Engineer: How does a binder grip a surface where greasy side chains sit among charges and exposed backbone? That is the problem at this site on a DUF2922 domain-containing protein from Bacillota, and the starting point is an 88-residue minibinder.

Target: MAVKLTMSFKNASENTSSYSIDDPRPDVTDVEVQAVMDDMLAKNIFNTSGGDLVSVAGAKVTTTTINELI

Starting design: SSKIREIFEIGIKMALLSIPKDKKLKKQVKDIILEPLINYLENSSSSSKSDYEFGYNALEKIESMIIEDKEVISLIKKAKRLLIKKLQ

Folding the sequences together gives this model.
Amino acid sequence: MAVKLTMSFKNASENTSSYSIDDPRPDVTDVEVQAVMDDMLAKNIFNTSGGDLVSVAGAKVTTTTINELI
Amino acid sequence: SSKIREIFEIGIKMALLSIPKDKKLKKQVKDIILEPLINYLENSSSSSKSDYEFGYNALEKIESMIIEDKEVISLIKKAKRLLIKKLQ
């Protein structure tokens, strides 16, 4: 079972820039993720082809399960 | 605080969101630390010599933790070369 946290932002060109973490802790909360994303905006360390990150677009956890039938 | 230190601070905060596994941290190192650091160093960096030294030492520690990832090791070596030029 594979789990990924994807954090998405709008950049200055109104395009989406995303950053992912493999195997997020099962106890990660929306509050904790929001705090990290707000800090990423505040520190402004990322340079995208569309300019600076300007706002949070969303965050999701994706789980992939493979059931082998044979 | 300095841009270099802020890059590594964000890298640590991102790592704390995940289960600690050596293999799983490779993507975070590349996307979260190495890409913004190299971009900063190549394009207009203005940091103190102590901050450049901090970045170099942090990269040496990270490099010692990476096994069998030629791409990440190559990016670490590129970042270290850029830092050496700033320290000259």

Analyst: The structures and binding changes are all computed, not measured. The binder's first helix lies against the target's V36, D39, M40, K43 and I45. The loop after it follows target D23 to R25, and the second helix reaches target I21 and F46.

Engineer: Substitution positions always refer to the binder. The first design changes I to T at position 7, D to E at position 31 and P to G at position 36. I7 rests on target I45, D31 grazes target Y19 and F46, and P36 leans on that F46. Does it stick better?

Analyst: No, predicted binding is worse. T7 still meets target I45, but E31 has no lasting contact and G36 leaves target F46. Lost nonpolar cover may be responsible, though the substitutions cannot be separated.

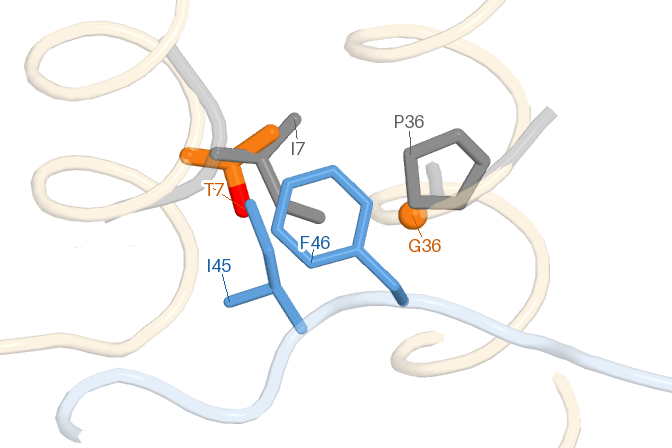
I to T at position 7 and P to G at position 36 near target I45 and F46, with old side chains gray, new ones orange and target residues blue. In every panel, a dashed line is a polar contact in that particular model; the description keeps to bonds found in a majority of the models.

Engineer: Any penalty from P to H at position 20, a loop residue with no stable partner?

Analyst: None predicted, and no bonus either. H20 and binder S18 both gain hydrogen bonds to target D23, perhaps only replacing bonds to water.

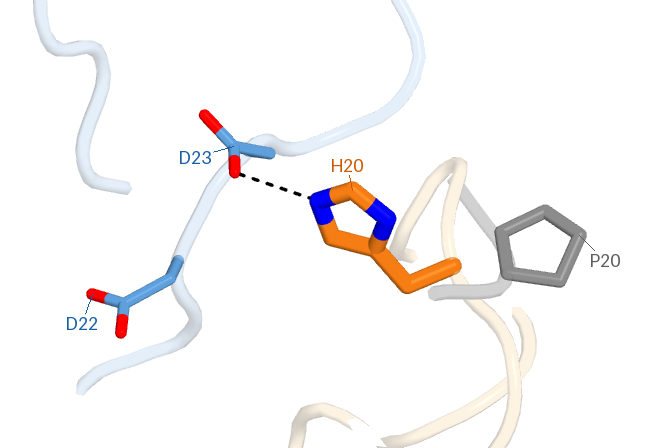
P to H at position 20, beside target D22 and D23.

Engineer: In the first helix, K3 touches target I45 and hydrogen-bonds to the backbone of target K43 and N44. Is the design with K to W at position 3 stronger or weaker?

Analyst: Neither; it is modelled about on par. W3 keeps the I45 contact without the hydrogen bonds, so those seem dispensable here.

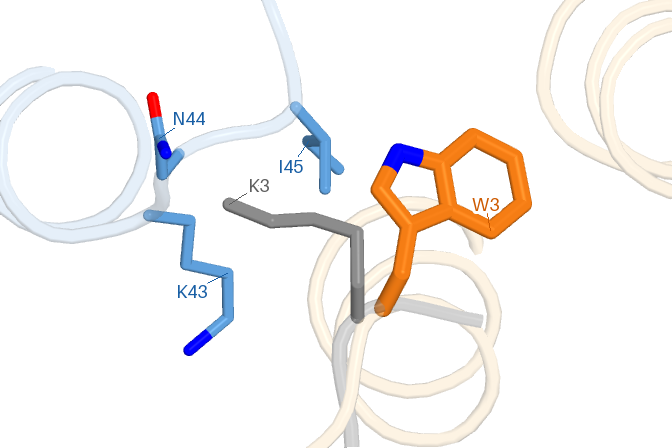
K to W at position 3, with target K43, N44 and I45.

Engineer: Tell me if L to V at position 16 with L to K at position 17 compromises binding. Both old residues bond through their backbones to target R25, and L17 nestles among target I21, V28, E32 and V36.

Analyst: Yes, predicted binding is severely compromised, and no reliable bound arrangement emerges. Burying lysine in a largely nonpolar pocket is a plausible cause, though valine also suits helices less well than leucine.

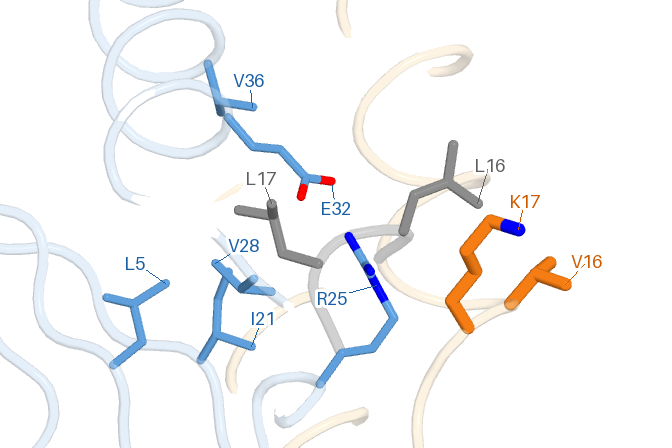
L to K at position 17 and L to V at position 16, overlaid on the earlier pose near target I21, R25, V28 and V36.

Engineer: Loop residue S18 lightly brushes the target from I21 to R25. Does S to W at position 18 gain affinity?

Analyst: No, expected affinity drops sharply, and the binder's placement becomes uncertain. There is probably no room for an indole so near the target's backbone.

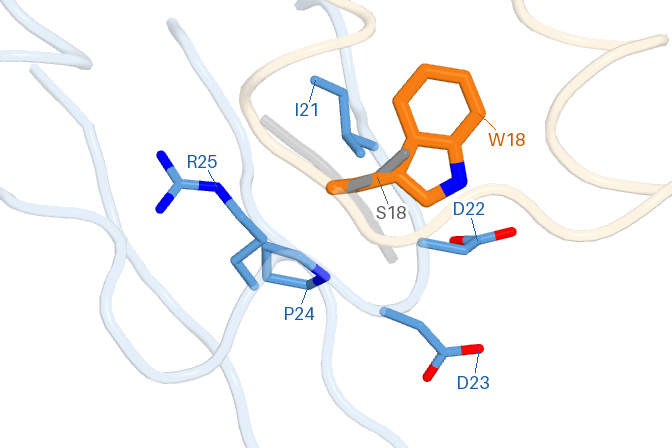
S to W at position 18, along target I21 to R25.

Engineer: Evaluate M to A at position 14 with K to L at position 27. M14 sits against target M7, I21 and M40, while K27, in the second helix, skims target S20.

Analyst: It probably underperforms the current lead, still the starting design. A14 only grazes target I21, L27 finds no partner, and binder E9 loses its salt bridge to target K43. Either substitution could contribute.

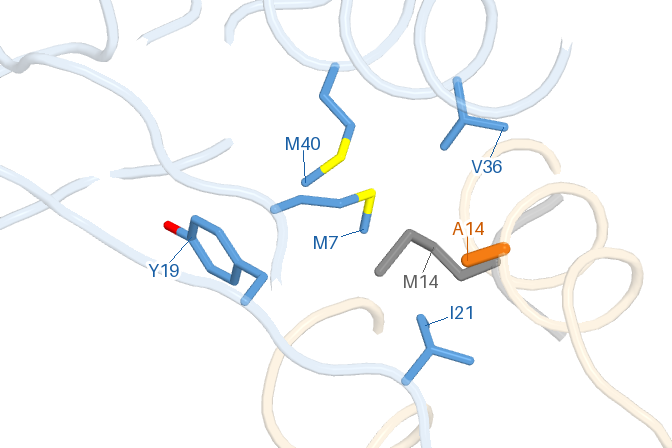
M to A at position 14, facing target M7, I21 and M40.

Engineer: Next come L to H at position 17, K to H at position 24 and P to M at position 36. L17 fills its pocket, K24 forms a salt bridge with target D23, and P36 meets target F46. Does this stick better?

Analyst: No, the prediction is far worse, with no dependable docking. A polar side chain in leucine's pocket is again suspect, but the other substitutions cloud that inference.

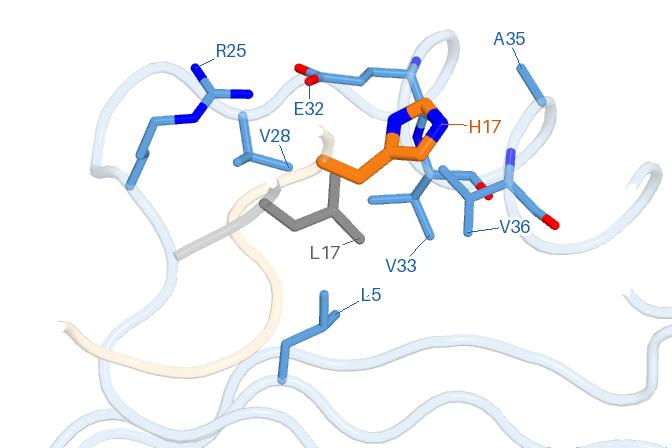
L to H at position 17, overlaid on the earlier pose among target V28, E32 and V36.

Engineer: Any penalty from K to W at position 3, K to H at position 13 and M to W at position 14? K3 touches target I45, K13 pairs with target D39, and M14 covers target M7, I21 and M40.

Analyst: Yes, a heavy predicted penalty, and the complex is poorly defined. W3 is tolerated alone, which points toward the loss of charge at 13 or crowding at 14.

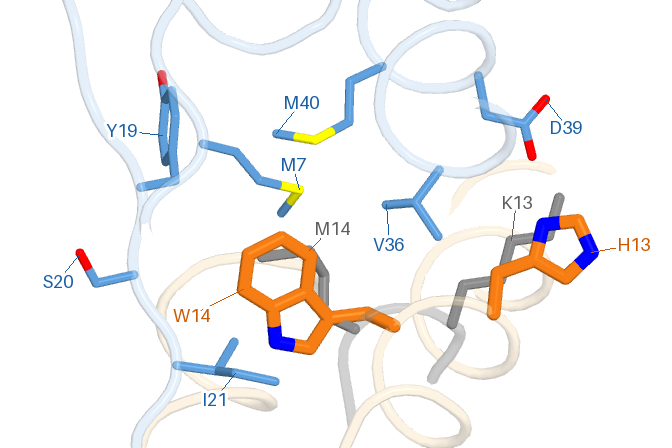
M to W at position 14 and K to H at position 13, near target M7, I21, D39 and M40.

Engineer: Take I to R at position 10, K to R at position 24 and N to D at position 39. I10 lies amid target D39, M40, K43, I45 and F46; K24 pairs with target D23; binder N39 hydrogen-bonds to target N47. Stronger or weaker?

Analyst: Much weaker in the prediction, without a trustworthy pose. My main suspect is R10, which puts charge into a hydrophobic patch beside a target lysine, though it is not tested alone.

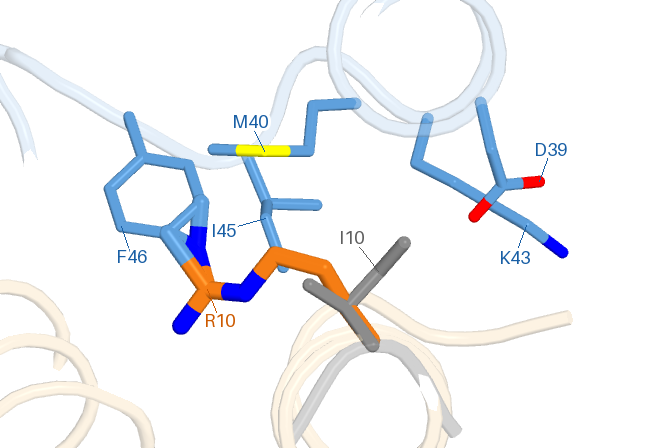
I to R at position 10, surrounded by target D39, M40, K43, I45 and F46.

Engineer: Does L to K at position 16 compromise binding? L16 ends the first helix and holds target R25 only through its backbone.

Analyst: It doesn't; it strengthens predicted binding and becomes the current lead. The backbone bond persists, and binder I19 now touches target P26. Lysine may suit an exposed spot better, but its side chain gains no contact to explain the result.

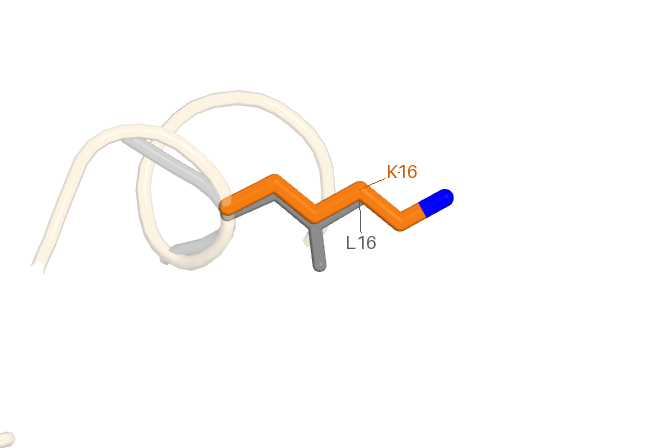
L to K at position 16, with no target residue close enough to draw.

Engineer: On that lead, do E to D at position 6 and P to H at position 20 gain affinity? E6 lies against target K43, and P20 has no regular partner.

Analyst: Yes, computed affinity improves, and both carry forward. D6 stays against target K43, while binder H20, S18 and I19 gather around target D23, which loses its salt bridge to binder K24. H20 alone is neutral in the starting design, so the gain may come from D6 or from the combination.

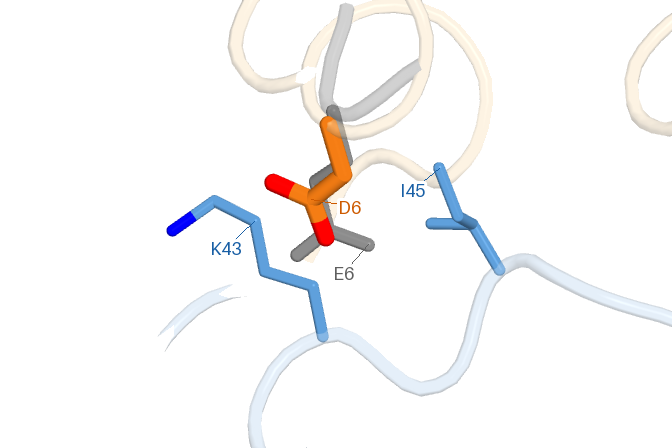
E to D at position 6, near target K43 and I45.

Engineer: Evaluate K to E at position 3 with I to R at position 7. Both old residues touch target I45, and K3 bonds to the backbone of target N44.

Analyst: It probably falls far short of the current lead. E3 disengages, R7 bonds to the backbone of target I45, and binder P36 leaves target F46. Charged replacements may suit this nonpolar edge poorly.

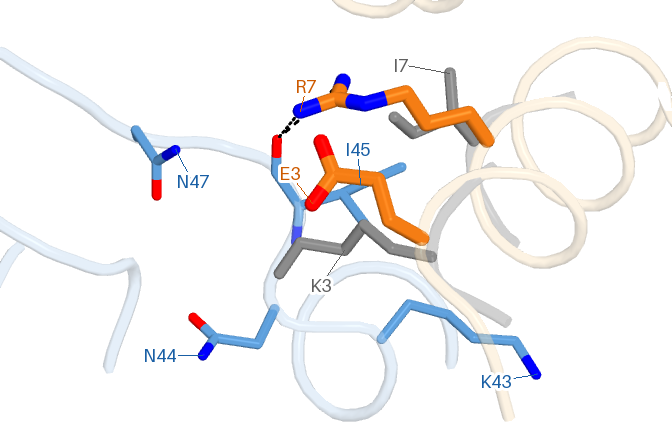
I to R at position 7 and K to E at position 3, beside target K43, N44, I45 and N47.

Engineer: Do K to I at position 13 and M to F at position 14 make it stick better? They replace the salt bridge to target D39 and the methionine against target M7, I21 and M40.

Analyst: No, modelled binding is much worse. I13 touches target V36, and F14 adds target Y19 to methionine's contacts. Extra contact apparently cannot offset an abandoned charge, an awkward ring, or both.

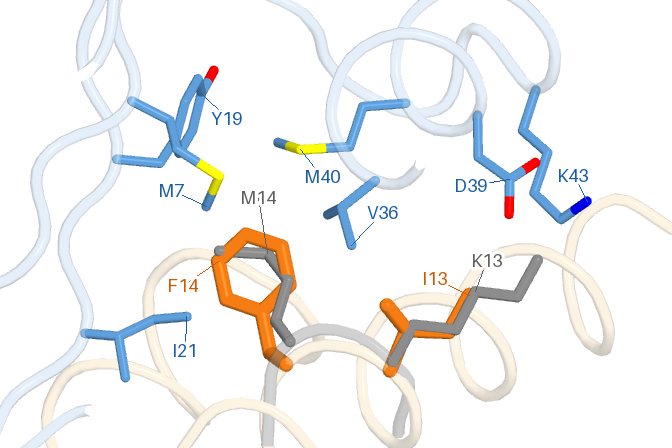
M to F at position 14 and K to I at position 13, with target M7, Y19, I21, V36, D39 and M40.

Engineer: Any penalty from M to T at position 14, S to D at position 44 and I to G at position 66? M14 contacts target M7, I21 and M40; S44 in the second helix and I66 in a loop have no consistent target contact.

Analyst: None; the prediction is a bonus, and this becomes the current lead. T14 only skims its neighbors, D44 and G66 remain unengaged, and binder K27 settles against target S20. These contacts do not explain the gain, and no single substitution earns the credit.

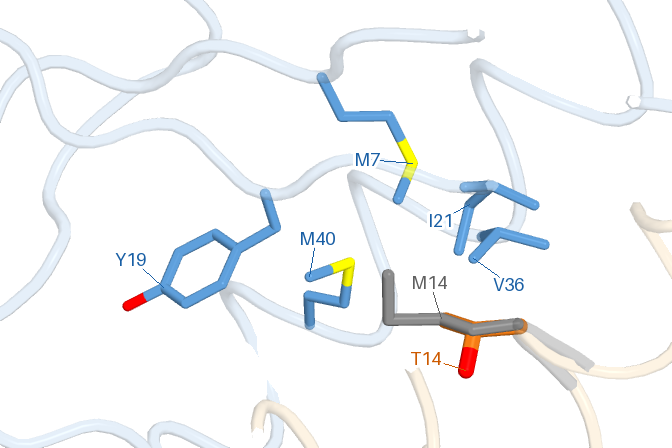
M to T at position 14, facing target M7, I21, V36 and M40.

Engineer: Now I to V at position 7 and L to M at position 17. I7 rests on target I45, and L17 on target V28, E32 and V36. Stronger or weaker?

Analyst: About level in the prediction, so the lead stands. V7 retains target I45, and M17 also reaches target L5, M7 and V33. Preserving hydrophobic character seems sufficient.

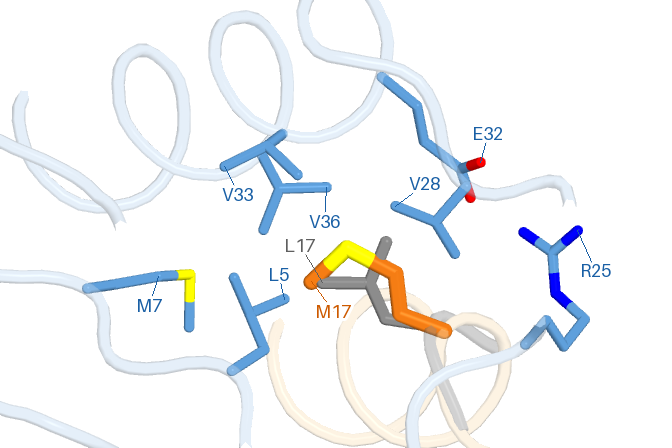
L to M at position 17, among target L5, M7, V28, V33 and V36.

Engineer: Tell me if K to Y at position 3 with Q to F at position 28 compromises binding. K3 meets target N44 and I45; Q28, in the second helix, meets target I21.

Analyst: Yes, predicted binding suffers badly. Y3 bonds to the backbone of target I45, F28 stays against target I21, and binder K27 loses target S20. Since tryptophan is tolerated at 3, F28 is the likelier culprit, though the contacts show no clear cause.

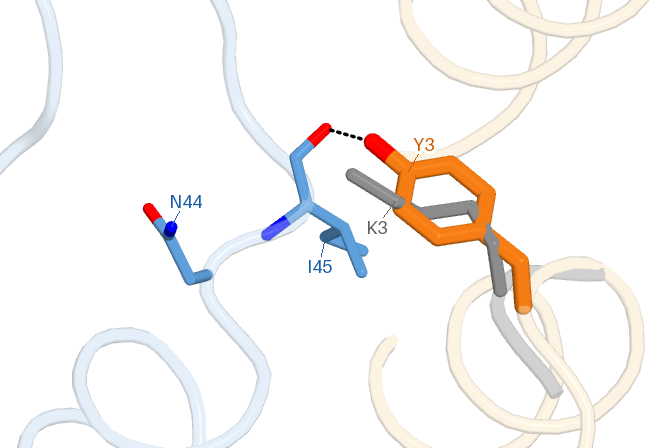
K to Y at position 3, beside target N44 and I45.

Engineer: Does I to R at position 32 gain affinity? This second-helix isoleucine lies against target F46.

Analyst: No, expected affinity falls steeply. R32 leaves F46 for target Y19 and a backbone bond to target S20. That bond probably cannot repay the lost hydrophobic contact.

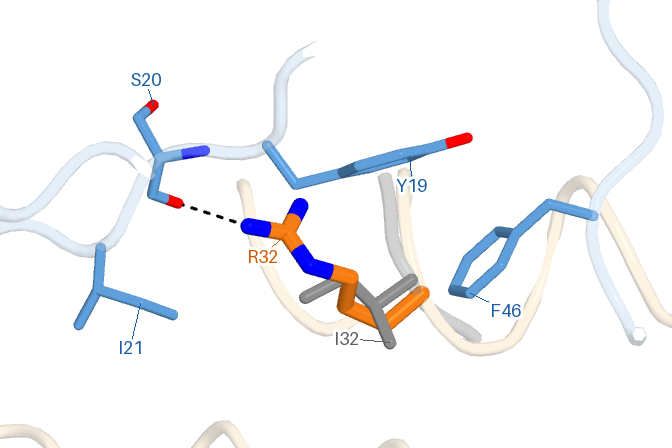
I to R at position 32, with target Y19, S20, I21 and F46.

Engineer: Which design is best overall?

Analyst: The one carrying D6, T14, K16, H20, D44 and G66. It is predicted to bind far better than the start, with a confidently modelled interface.

Final design: SSKIRDIFEIGIKTAKLSIHKDKKLKKQVKDIILEPLINYLENDSSSSKSDYEFGYNALEKIESMGIEDKEVISLIKKAKRLLIKKLQ

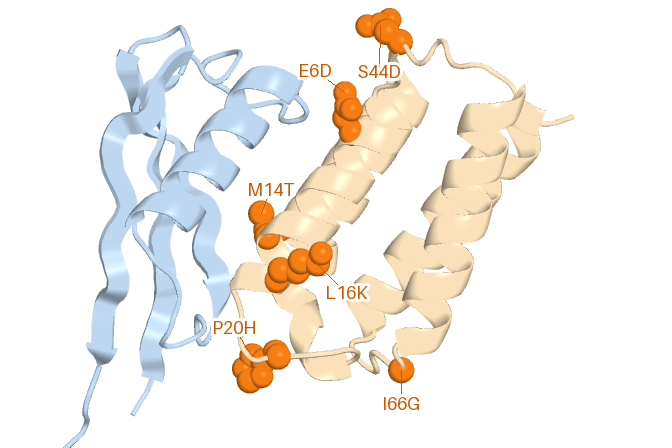
The final complex, with the target pale blue, the binder pale orange and side chains that differ from the start as orange spheres.

Engineer: What does this target want from a binder?

Analyst: The predictions favor hydrophobic side chains at binder positions 7, 10, 17 and 32, covering target I45, M40, V36 and F46, with proline kept at 36. They favor lysine at 13 opposite target D39, acidic residues at 6 and 9 beside target K43, and lysine at 16. The stretch from 16 to 20 should keep its hydrogen bonds to target D23 and R25, with a small residue at 18. Threonine is accommodated at 14.

They disfavor tryptophan at 18, charge at the hydrophobic positions, and aromatic rings at 14 or 28. Only the warnings at 18 and 32 rest on single substitutions; the others are inferred from combinations.